Interviewer: What chemical problem does this target pose?

Designer: It is a DUF3489 domain-containing protein from Alphaproteobacteria, possibly just one domain of it, and it mixes many charged side chains with small nonpolar ones. A binder has to cover nonpolar surface while finding partners for any polar groups it cuts off from water. All the structures and binding outcomes here come from a prediction model, not from measurement.

Interviewer: The target sequence is: MSQMQKTETKMEPIRSEKIAAPRAGSKQAKLVAMLSRKNGITISKASEALGWQNHTTSATMTGLRKRGYEIERVDRDNKENIYVIRGETNASN

The starting nanobody is: QVQLVESGGGLVQAGGSLRLSCAASERSLFLYVFGWFRQAPGKEREFVAAISLILGKTDYADSVKGRFTISRDNNKNTISLQMNSLKPEDTAVYYCAAVRFSDDVLRAENYDHWGQGTQVTVSS

Co-folded model of the target and the binder:
Amino acid sequence: MSQMQKTETKMEPIRSEKIAAPRAGSKQAKLVAMLSRKNGITISKASEALGWQNHTTSATMTGLRKRGYEIERVDRDNKENIYVIRGETNASN
Amino acid sequence: QVQLVESGGGLVQAGGSLRLSCAASERSLFLYVFGWFRQAPGKEREFVAAISLILGKTDYADSVKGRFTISRDNNKNTISLQMNSLKPEDTAVYYCAAVRFSDDVLRAENYDHWGQGTQVTVSS
Repeated sequence: MSQMQKTETKMEPIRSEKIAAPRAGSKQAKLVAMLSRKNGITISKASEALGWQNHTTSATMTGLRKRGYEIERVDRDNKENIYVIRGETNASN
Repeated sequence: QVQLVESGGGLVQAGGSLRLSCAASERSLFLYVFGWFRQAPGKEREFVAAISLILGKTDYADSVKGRFTISRDNNKNTISLQMNSLKPEDTAVYYCAAVRFSDDVLRAENYDHWGQGTQVTVSS
């Protein structure tokens, strides 16, 4: 008898949600959580927290944008840019 | 700006049950930690329960563990608090609160958005 019995509950988006949630507890979910902070996060700090190189974090953010996450870049004078998800930037109308 | 509206409060006899709901204007609830807090007359607002959908985590005050369950209603933009085995000590105004990610979900000061509250009265 095989022990390949995985009860995989597919994460289907709830119809009232604008974007699909990443898998709970995954590194993508942790990135989304850090981007959701009031003041967002820099790529360097996110990478450090996740154990990623900066280019991995940046590429992951690109993938998140393609999935509908509204990740805004906040430019700062002589400081690393901050990235933040604005949960209230839903499409008008 | 997230707006929160609680409902489901009322008068119930000790040992009874109530289900509170918190309707949120935000479409992407998983971006937030939601908490329930309560305040009895003459007391400070105290933590009851919290849920972080993105982290897959719930937290409860010791006084309500095993009796209360926080959850997100499927197919709805609401967070619910199922309250069972109610005691007179549970009498309070219950508030729904929300914050974008927080490291300490038990502290009311960390929550940015609050509902107006719903009264729960448990009679003996």

Numbering runs sequentially along each chain, without an antibody scheme. Where does this nanobody sit?

Designer: The model cannot place it with confidence. It is our first baseline, meaning the best design so far, on which each new design is built and against which it is judged.

Interviewer: Does Phe30Tyr, in the binder's CDR1 loop, push affinity up or down?

Designer: Down, the model predicts. Tyrosine adds a hydroxyl to the ring, but neither version has a reliable pose, so no contact explains the drop.

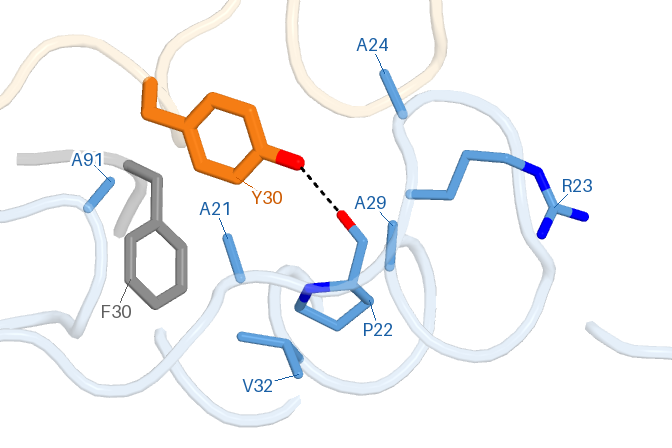
Phe30Tyr with target Ala21, Pro22 and Val32; in close-ups the old side chain is gray, the new one orange and target residues blue. These views use one predicted model apiece and draw its polar contacts as dashes; only those that persist from model to model count as bonds in the text.

Interviewer: Does Arg27Val, also in CDR1, make the binder less effective?

Designer: No, it is predicted to be about equally effective. A long cation becomes a short, branched hydrocarbon, and the placement stays uncertain. We keep arginine.

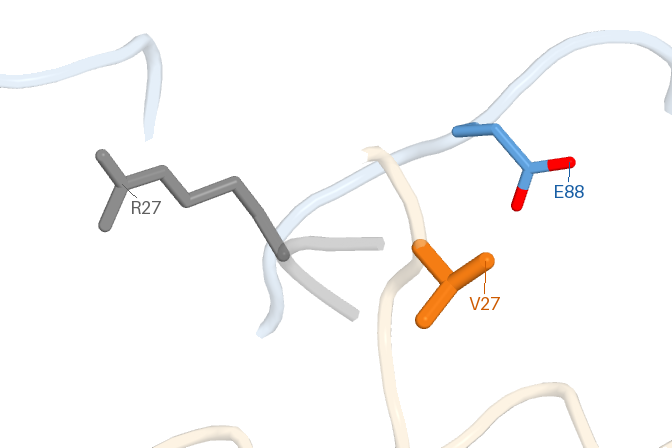
Arg27Val with target Glu88, the old binder overlaid on the new pose.

Interviewer: What happens to binding with Asp112Asn, in CDR3?

Designer: It is expected to stay put. The amide removes a negative charge while preserving size, but no dependable pose emerges. Aspartate stays.

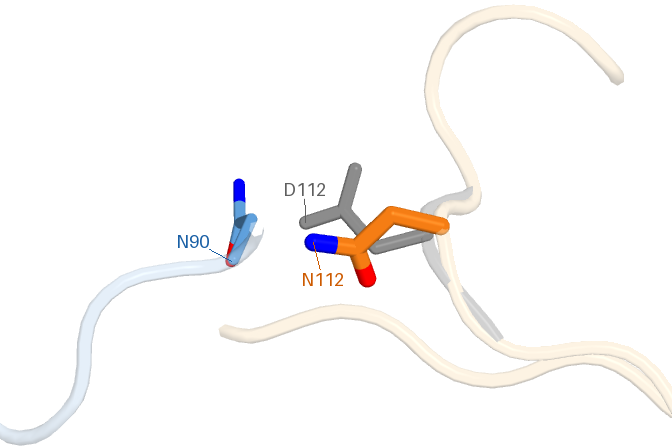
Asp112Asn with target Asn90, the old binder overlaid on the new pose.

Interviewer: Is Arg100Ser, in CDR3, worth synthesizing for tighter binding?

Designer: No, it is predicted to bind worse. Serine gives up arginine's reach and charge, though I cannot tie that to a particular target partner.

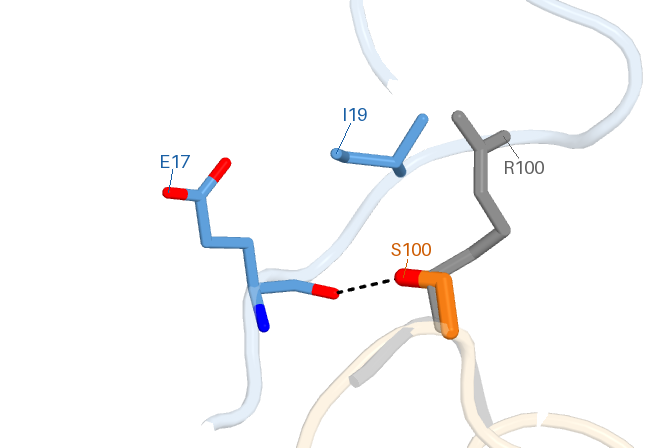
Arg100Ser with target Glu17 and Ile19, the old binder overlaid on the new pose.

Interviewer: With Phe101Leu next door, would the binder hold on more firmly?

Designer: No, less firmly in the prediction. Leucine is still hydrophobic but lacks the flat ring. The binder remains unplaced, so the cause is open.

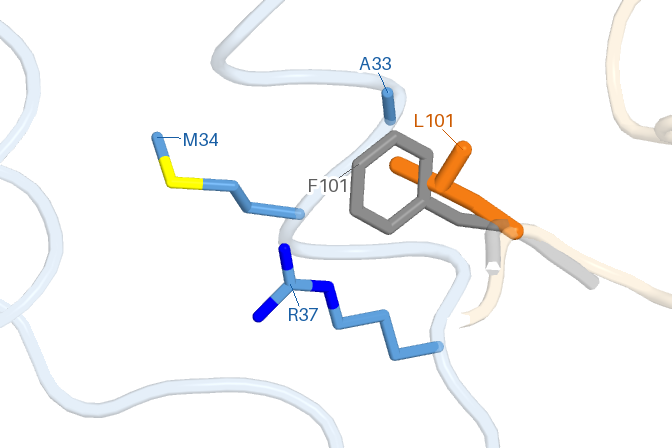
Phe101Leu with target Ala33, Met34 and Arg37.

Interviewer: Briefly: Phe30Arg+Ala108Ser and binding?

Designer: The pair is expected to impair it. CDR1 gains a charge and CDR3 a hydroxyl, with no trustworthy pose to tell their effects apart.

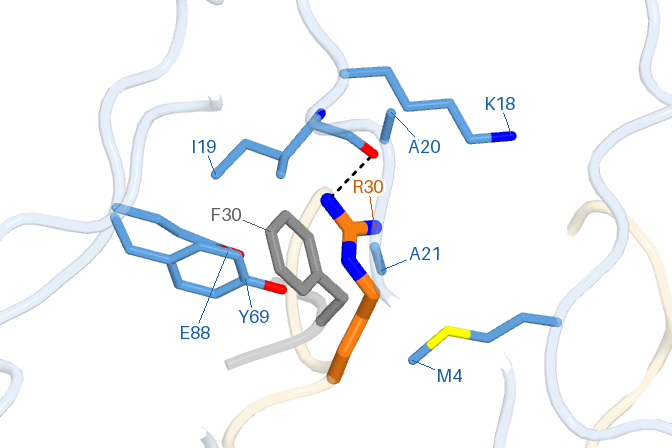
Phe30Arg with target Ile19, Ala21, Tyr69 and Glu88.

Interviewer: Which way does Phe30Asp move affinity?

Designer: Down, by the model's estimate. A small carboxylate is costly to remove from water and offers less surface than a ring, but without a settled pose that is only a possibility.

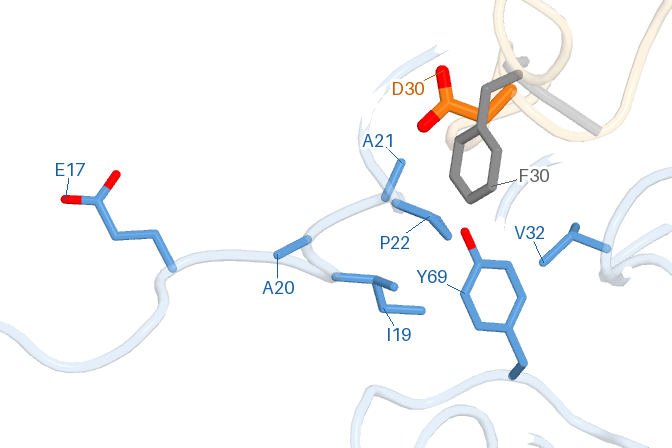
Phe30Asp with target Glu17, Ala21 and Tyr69.

Interviewer: Is the binder less effective with Arg27Lys+Tyr32Arg?

Designer: Yes, the prediction is less effective. These CDR1 changes swap one cation for another and replace an aromatic ring with a further charge. There are no credible contacts to implicate either.

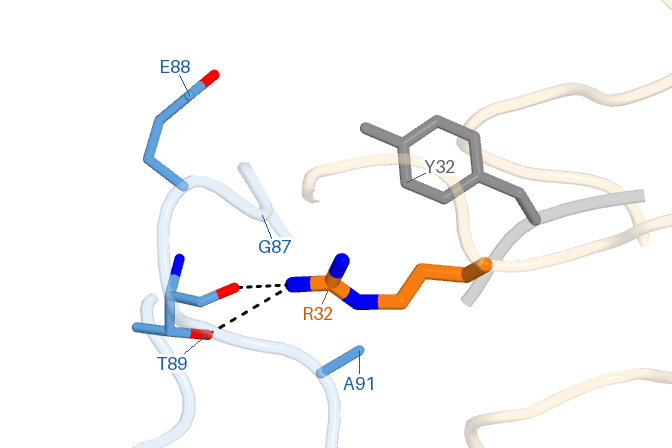
Tyr32Arg with target Gly87, Glu88 and Thr89.

Interviewer: What does Phe30Ser do to binding?

Designer: Predicted binding goes down. Serine is small and neutral, so added charge cannot be the whole problem at this position. The pose is still unresolved.

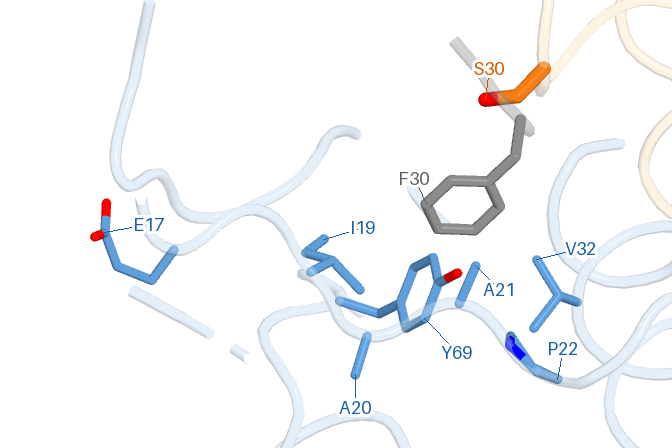
Phe30Ser with target Glu17, Ala21 and Tyr69.

Interviewer: Would Arg100Leu be worth making?

Designer: No, its predicted binding is weaker, again with no clear placement. Both a small polar residue and a hydrophobic one fall short here, suggesting that arginine's length or charged tip matters. The starting sequence is still the baseline.

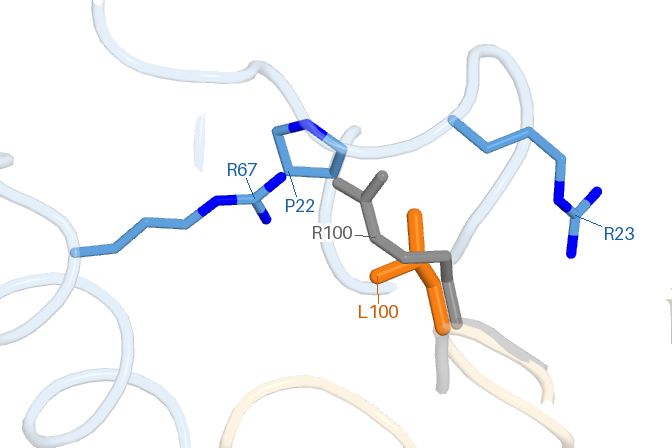
Arg100Leu with target Pro22, Arg23 and Arg67, the old binder overlaid on the new pose.

Interviewer: Would Phe30His give a firmer hold?

Designer: Yes, a firmer one is predicted, and the model now places the binder with confidence. Its His30 rests against target Ala21 and Tyr69 and forms a hydrogen bond with that tyrosine.

I infer that this spot suits a compact ring with a polar edge. Phenylalanine cannot make that bond, tyrosine carries its polar group farther out, aspartate and serine lack the ring, and arginine is long and flexible. This design becomes the baseline.

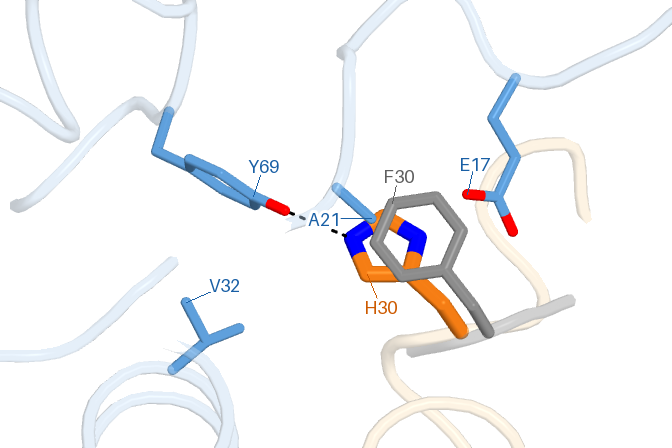
Phe30His with target Glu17, Ala21, Val32 and Tyr69, the old binder overlaid on the new pose.

Interviewer: In short, how does Arg27Leu+Leu31Asn affect binding?

Designer: It impairs predicted binding. In the baseline, binder Arg27 lies against target Ile14, while binder Leu31 just grazes target Val32, Ser36, Tyr69 and Ile85. With both CDR1 changes, the pose becomes uncertain again. Shortening the arginine could cost contact, or the new amide could sit poorly beside largely nonpolar neighbors. We keep the baseline.

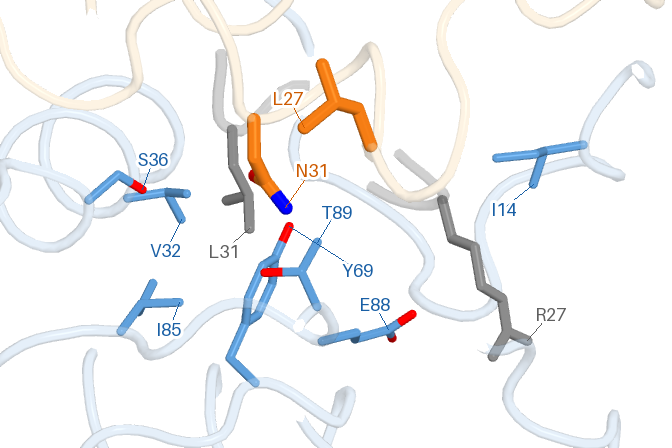
Arg27Leu+Leu31Asn overlaid on the earlier pose, with target Ile14, Val32, Tyr69 and Ile85.

Interviewer: Does Leu55Ala+Phe101Leu raise or lower affinity?

Designer: It lowers it sharply in the prediction. Binder Leu55, in CDR2, leans on Lys30 in a target helix, and binder Phe101 covers target Ala33 and Arg37. Both side chains shrink, and the model can no longer settle on a pose. Lost packing is a plausible cause. Phe101Leu is unfavorable alone in the starting sequence, but that does not tell us its share here.

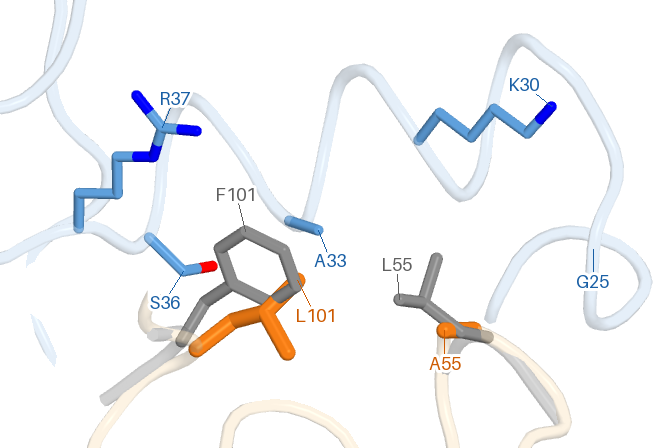
Leu55Ala+Phe101Leu overlaid on the earlier pose, with target Lys30, Ala33 and Arg37.

Interviewer: Does Ile54Tyr+Arg100Gly make the binder less effective?

Designer: Yes, far less effective, according to the model. Binder Ile54, in CDR2, nestles against target Ala29 and Val32, and its backbone bonds to that of target Gly25. Binder Arg100 makes hydrogen bonds to the backbone of target Ser36 and Ile85. The variant has no reliable pose. Tyrosine may crowd the helix, while glycine removes the arginine side chain and loosens CDR3. Either could be responsible, and neither is kept.

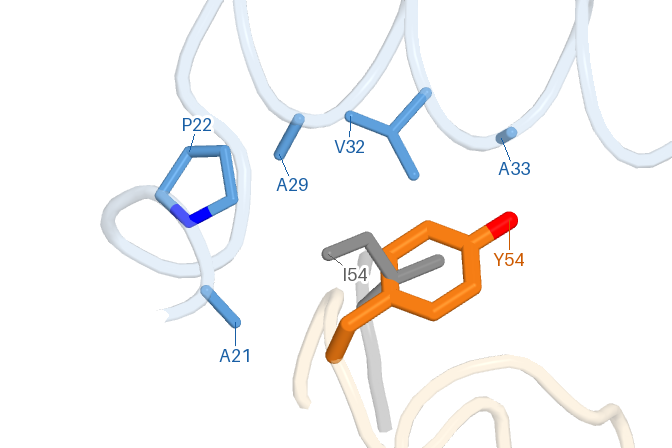
Ile54Tyr overlaid on the earlier pose, with target Ala29, Val32 and Ala33.

Interviewer: What happens to binding with Ser52Val+Phe101Pro?

Designer: It is predicted to go up, by a large margin. Binder position 52, in CDR2, has no steady target contact as either serine or valine. At position 101, phenylalanine's contact with target Ala33 and Arg37 gives way to proline's with Ser36, and the pose shifts. Binder Ser28 now meets target Glu88, binder Leu55 reaches target Ala29, and the binder's framework Arg72 forms a salt bridge with target Glu17. The backbone bond from binder Ile54 to target Gly25 is lost.

Proline restricts the backbone as leucine cannot, so it may shape CDR3 favorably. Valine could equally be acting within the binder, and neither is tested alone. Both enter the baseline.

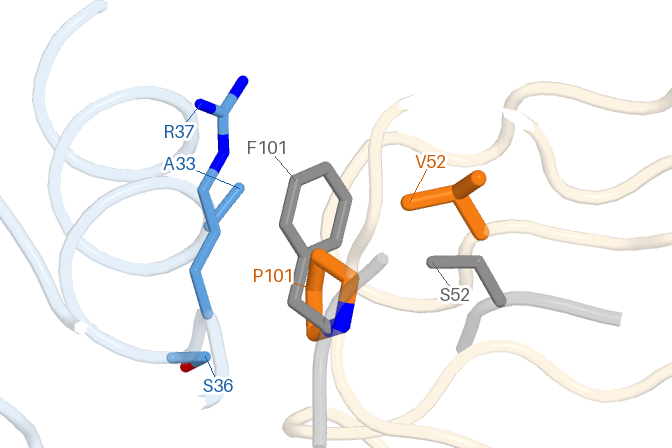
Ser52Val+Phe101Pro with target Ala33, Ser36 and Arg37.

Interviewer: If I want tighter binding, is Ser28Asp+Leu31Ile worth synthesizing?

Designer: Yes, likely worth it, as predicted binding improves. In CDR1, Ser28 touches and hydrogen-bonds to target Glu88. Asp28 instead lies against target Lys18 and Ile19 and bonds to their backbone. Backbone NH groups are good partners for a carboxylate, which may offset the like charge of target Glu17 nearby. Binder Leu31 presses on target Ser36, Tyr69 and Ile85, whereas Ile31 only brushes them and Gly87.

Elsewhere, binder Glu26 gains a hydrogen bond to the backbone of target Glu88, and binder Arg100 gains contact with target Lys38. The binder also loses hydrogen bonds from His30 to target Glu88 and from Arg100 to target Arg86's backbone, along with Leu55's contact with target Ala29. The gain belongs to the pair, which we carry forward.

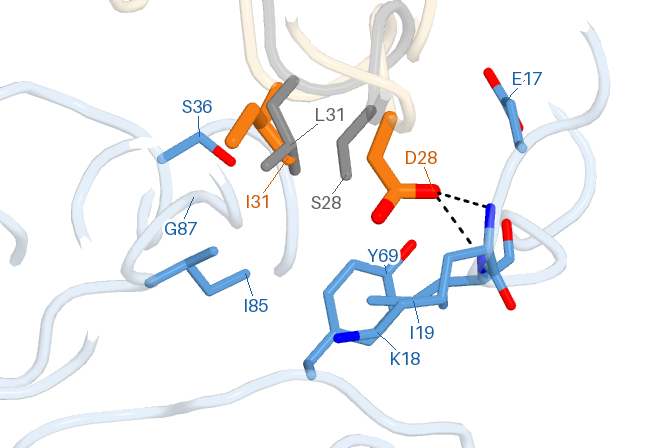
Ser28Asp+Leu31Ile with target Glu17, Lys18, Ile19, Tyr69 and Ile85.

Interviewer: Would the binder grip more firmly with Leu55Pro?

Designer: No, it is expected to grip far less firmly. Binder Leu55 lies across target Lys30 and Ala33, and with proline the pose is no longer dependable. Proline has less reach and may also distort CDR2. The result with alanine, though that comes paired with another change, also fits a need for a sizable hydrophobic side chain. Leucine stays.

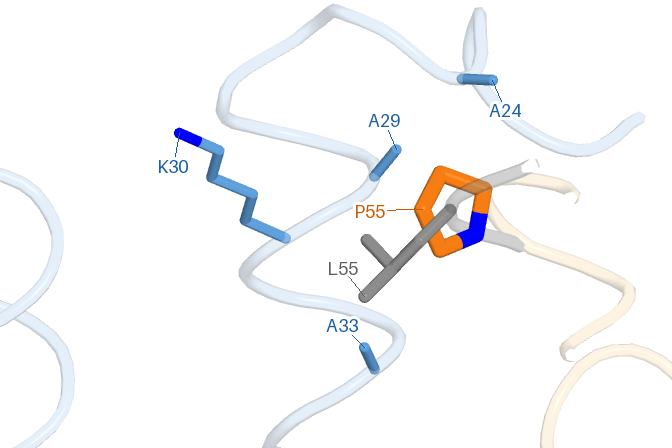
Leu55Pro overlaid on the earlier pose, with target Ala29, Lys30 and Ala33.

Interviewer: Briefly: Arg27Asp+Leu29Tyr and binding?

Designer: It severely impairs it in the model. Binder Arg27 now sits against target Ile14, Lys18 and Glu88, forming a salt bridge with the glutamate, while binder Leu29 scarcely reaches target Glu17. The variant cannot be placed with confidence. Aspartate could turn attraction into repulsion, and tyrosine could crowd CDR1, but the effects are not separated. Valine's neutral result at position 27 comes from an unplaced binder, so arginine's value may depend on this pose.

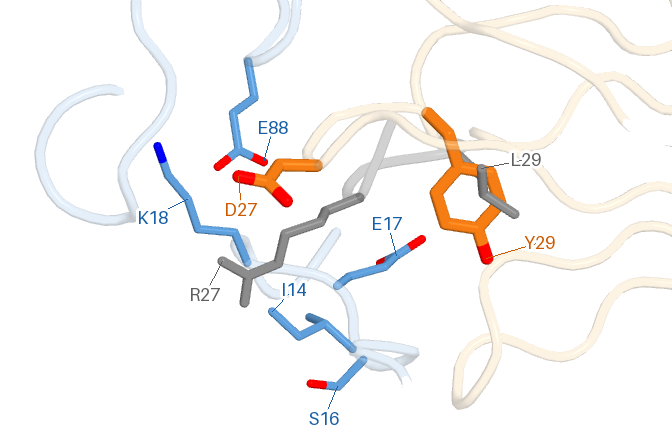
Arg27Asp+Leu29Tyr overlaid on the earlier pose, with target Ile14, Glu17, Lys18 and Glu88.

Interviewer: Which design is best overall?

Designer: The one carrying Ser28Asp+Phe30His+Leu31Ile+Ser52Val+Phe101Pro. It is predicted to bind far better than the start, with a confidently modelled interface.

Its sequence is: QVQLVESGGGLVQAGGSLRLSCAASERDLHIYVFGWFRQAPGKEREFVAAIVLILGKTDYADSVKGRFTISRDNNKNTISLQMNSLKPEDTAVYYCAAVRPSDDVLRAENYDHWGQGTQVTVSS

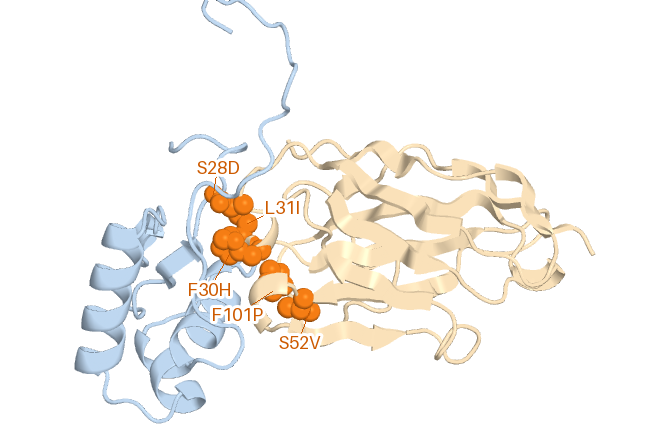
The final complex, with the target pale blue, the binder pale orange and side chains that differ from the start as orange spheres.

Interviewer: So what does this target want from a binder?

Designer: The predictions favor a polar CDR1 fitted to the target's loops. Binder His30 supplies a compact ring against target Ala21 and Tyr69, with hydrogen bonds to Glu17 and Tyr69. Binder Arg27 supplies a long cation for target Glu88. The binder's acidic Glu26 and Asp28 bond to target backbone, at Glu88 and Thr89 and at Lys18 and Ile19 respectively, despite nearby like charges.

Along the target helix from Ala29 to Ala33, they favor the aliphatic side chains of binder Ile54 and Leu55. In CDR3, they favor Arg100 reaching the backbone of target Ser36 and Ile85, and Pro101, introduced with Val52, against target Ser36 and Arg37. Further support comes from salt bridges, binder Arg72 to target Glu17 and binder Asp112 to target Lys38, and from framework Asn77 bonding to target Ile14's backbone.

They argue against replacing binder Arg100, putting proline at 55, or using a larger ring or a small ringless residue at 30. On the weaker evidence of paired changes, they also discourage an acid at 27, a bulky ring at 29 or 54, and a polar residue at 31.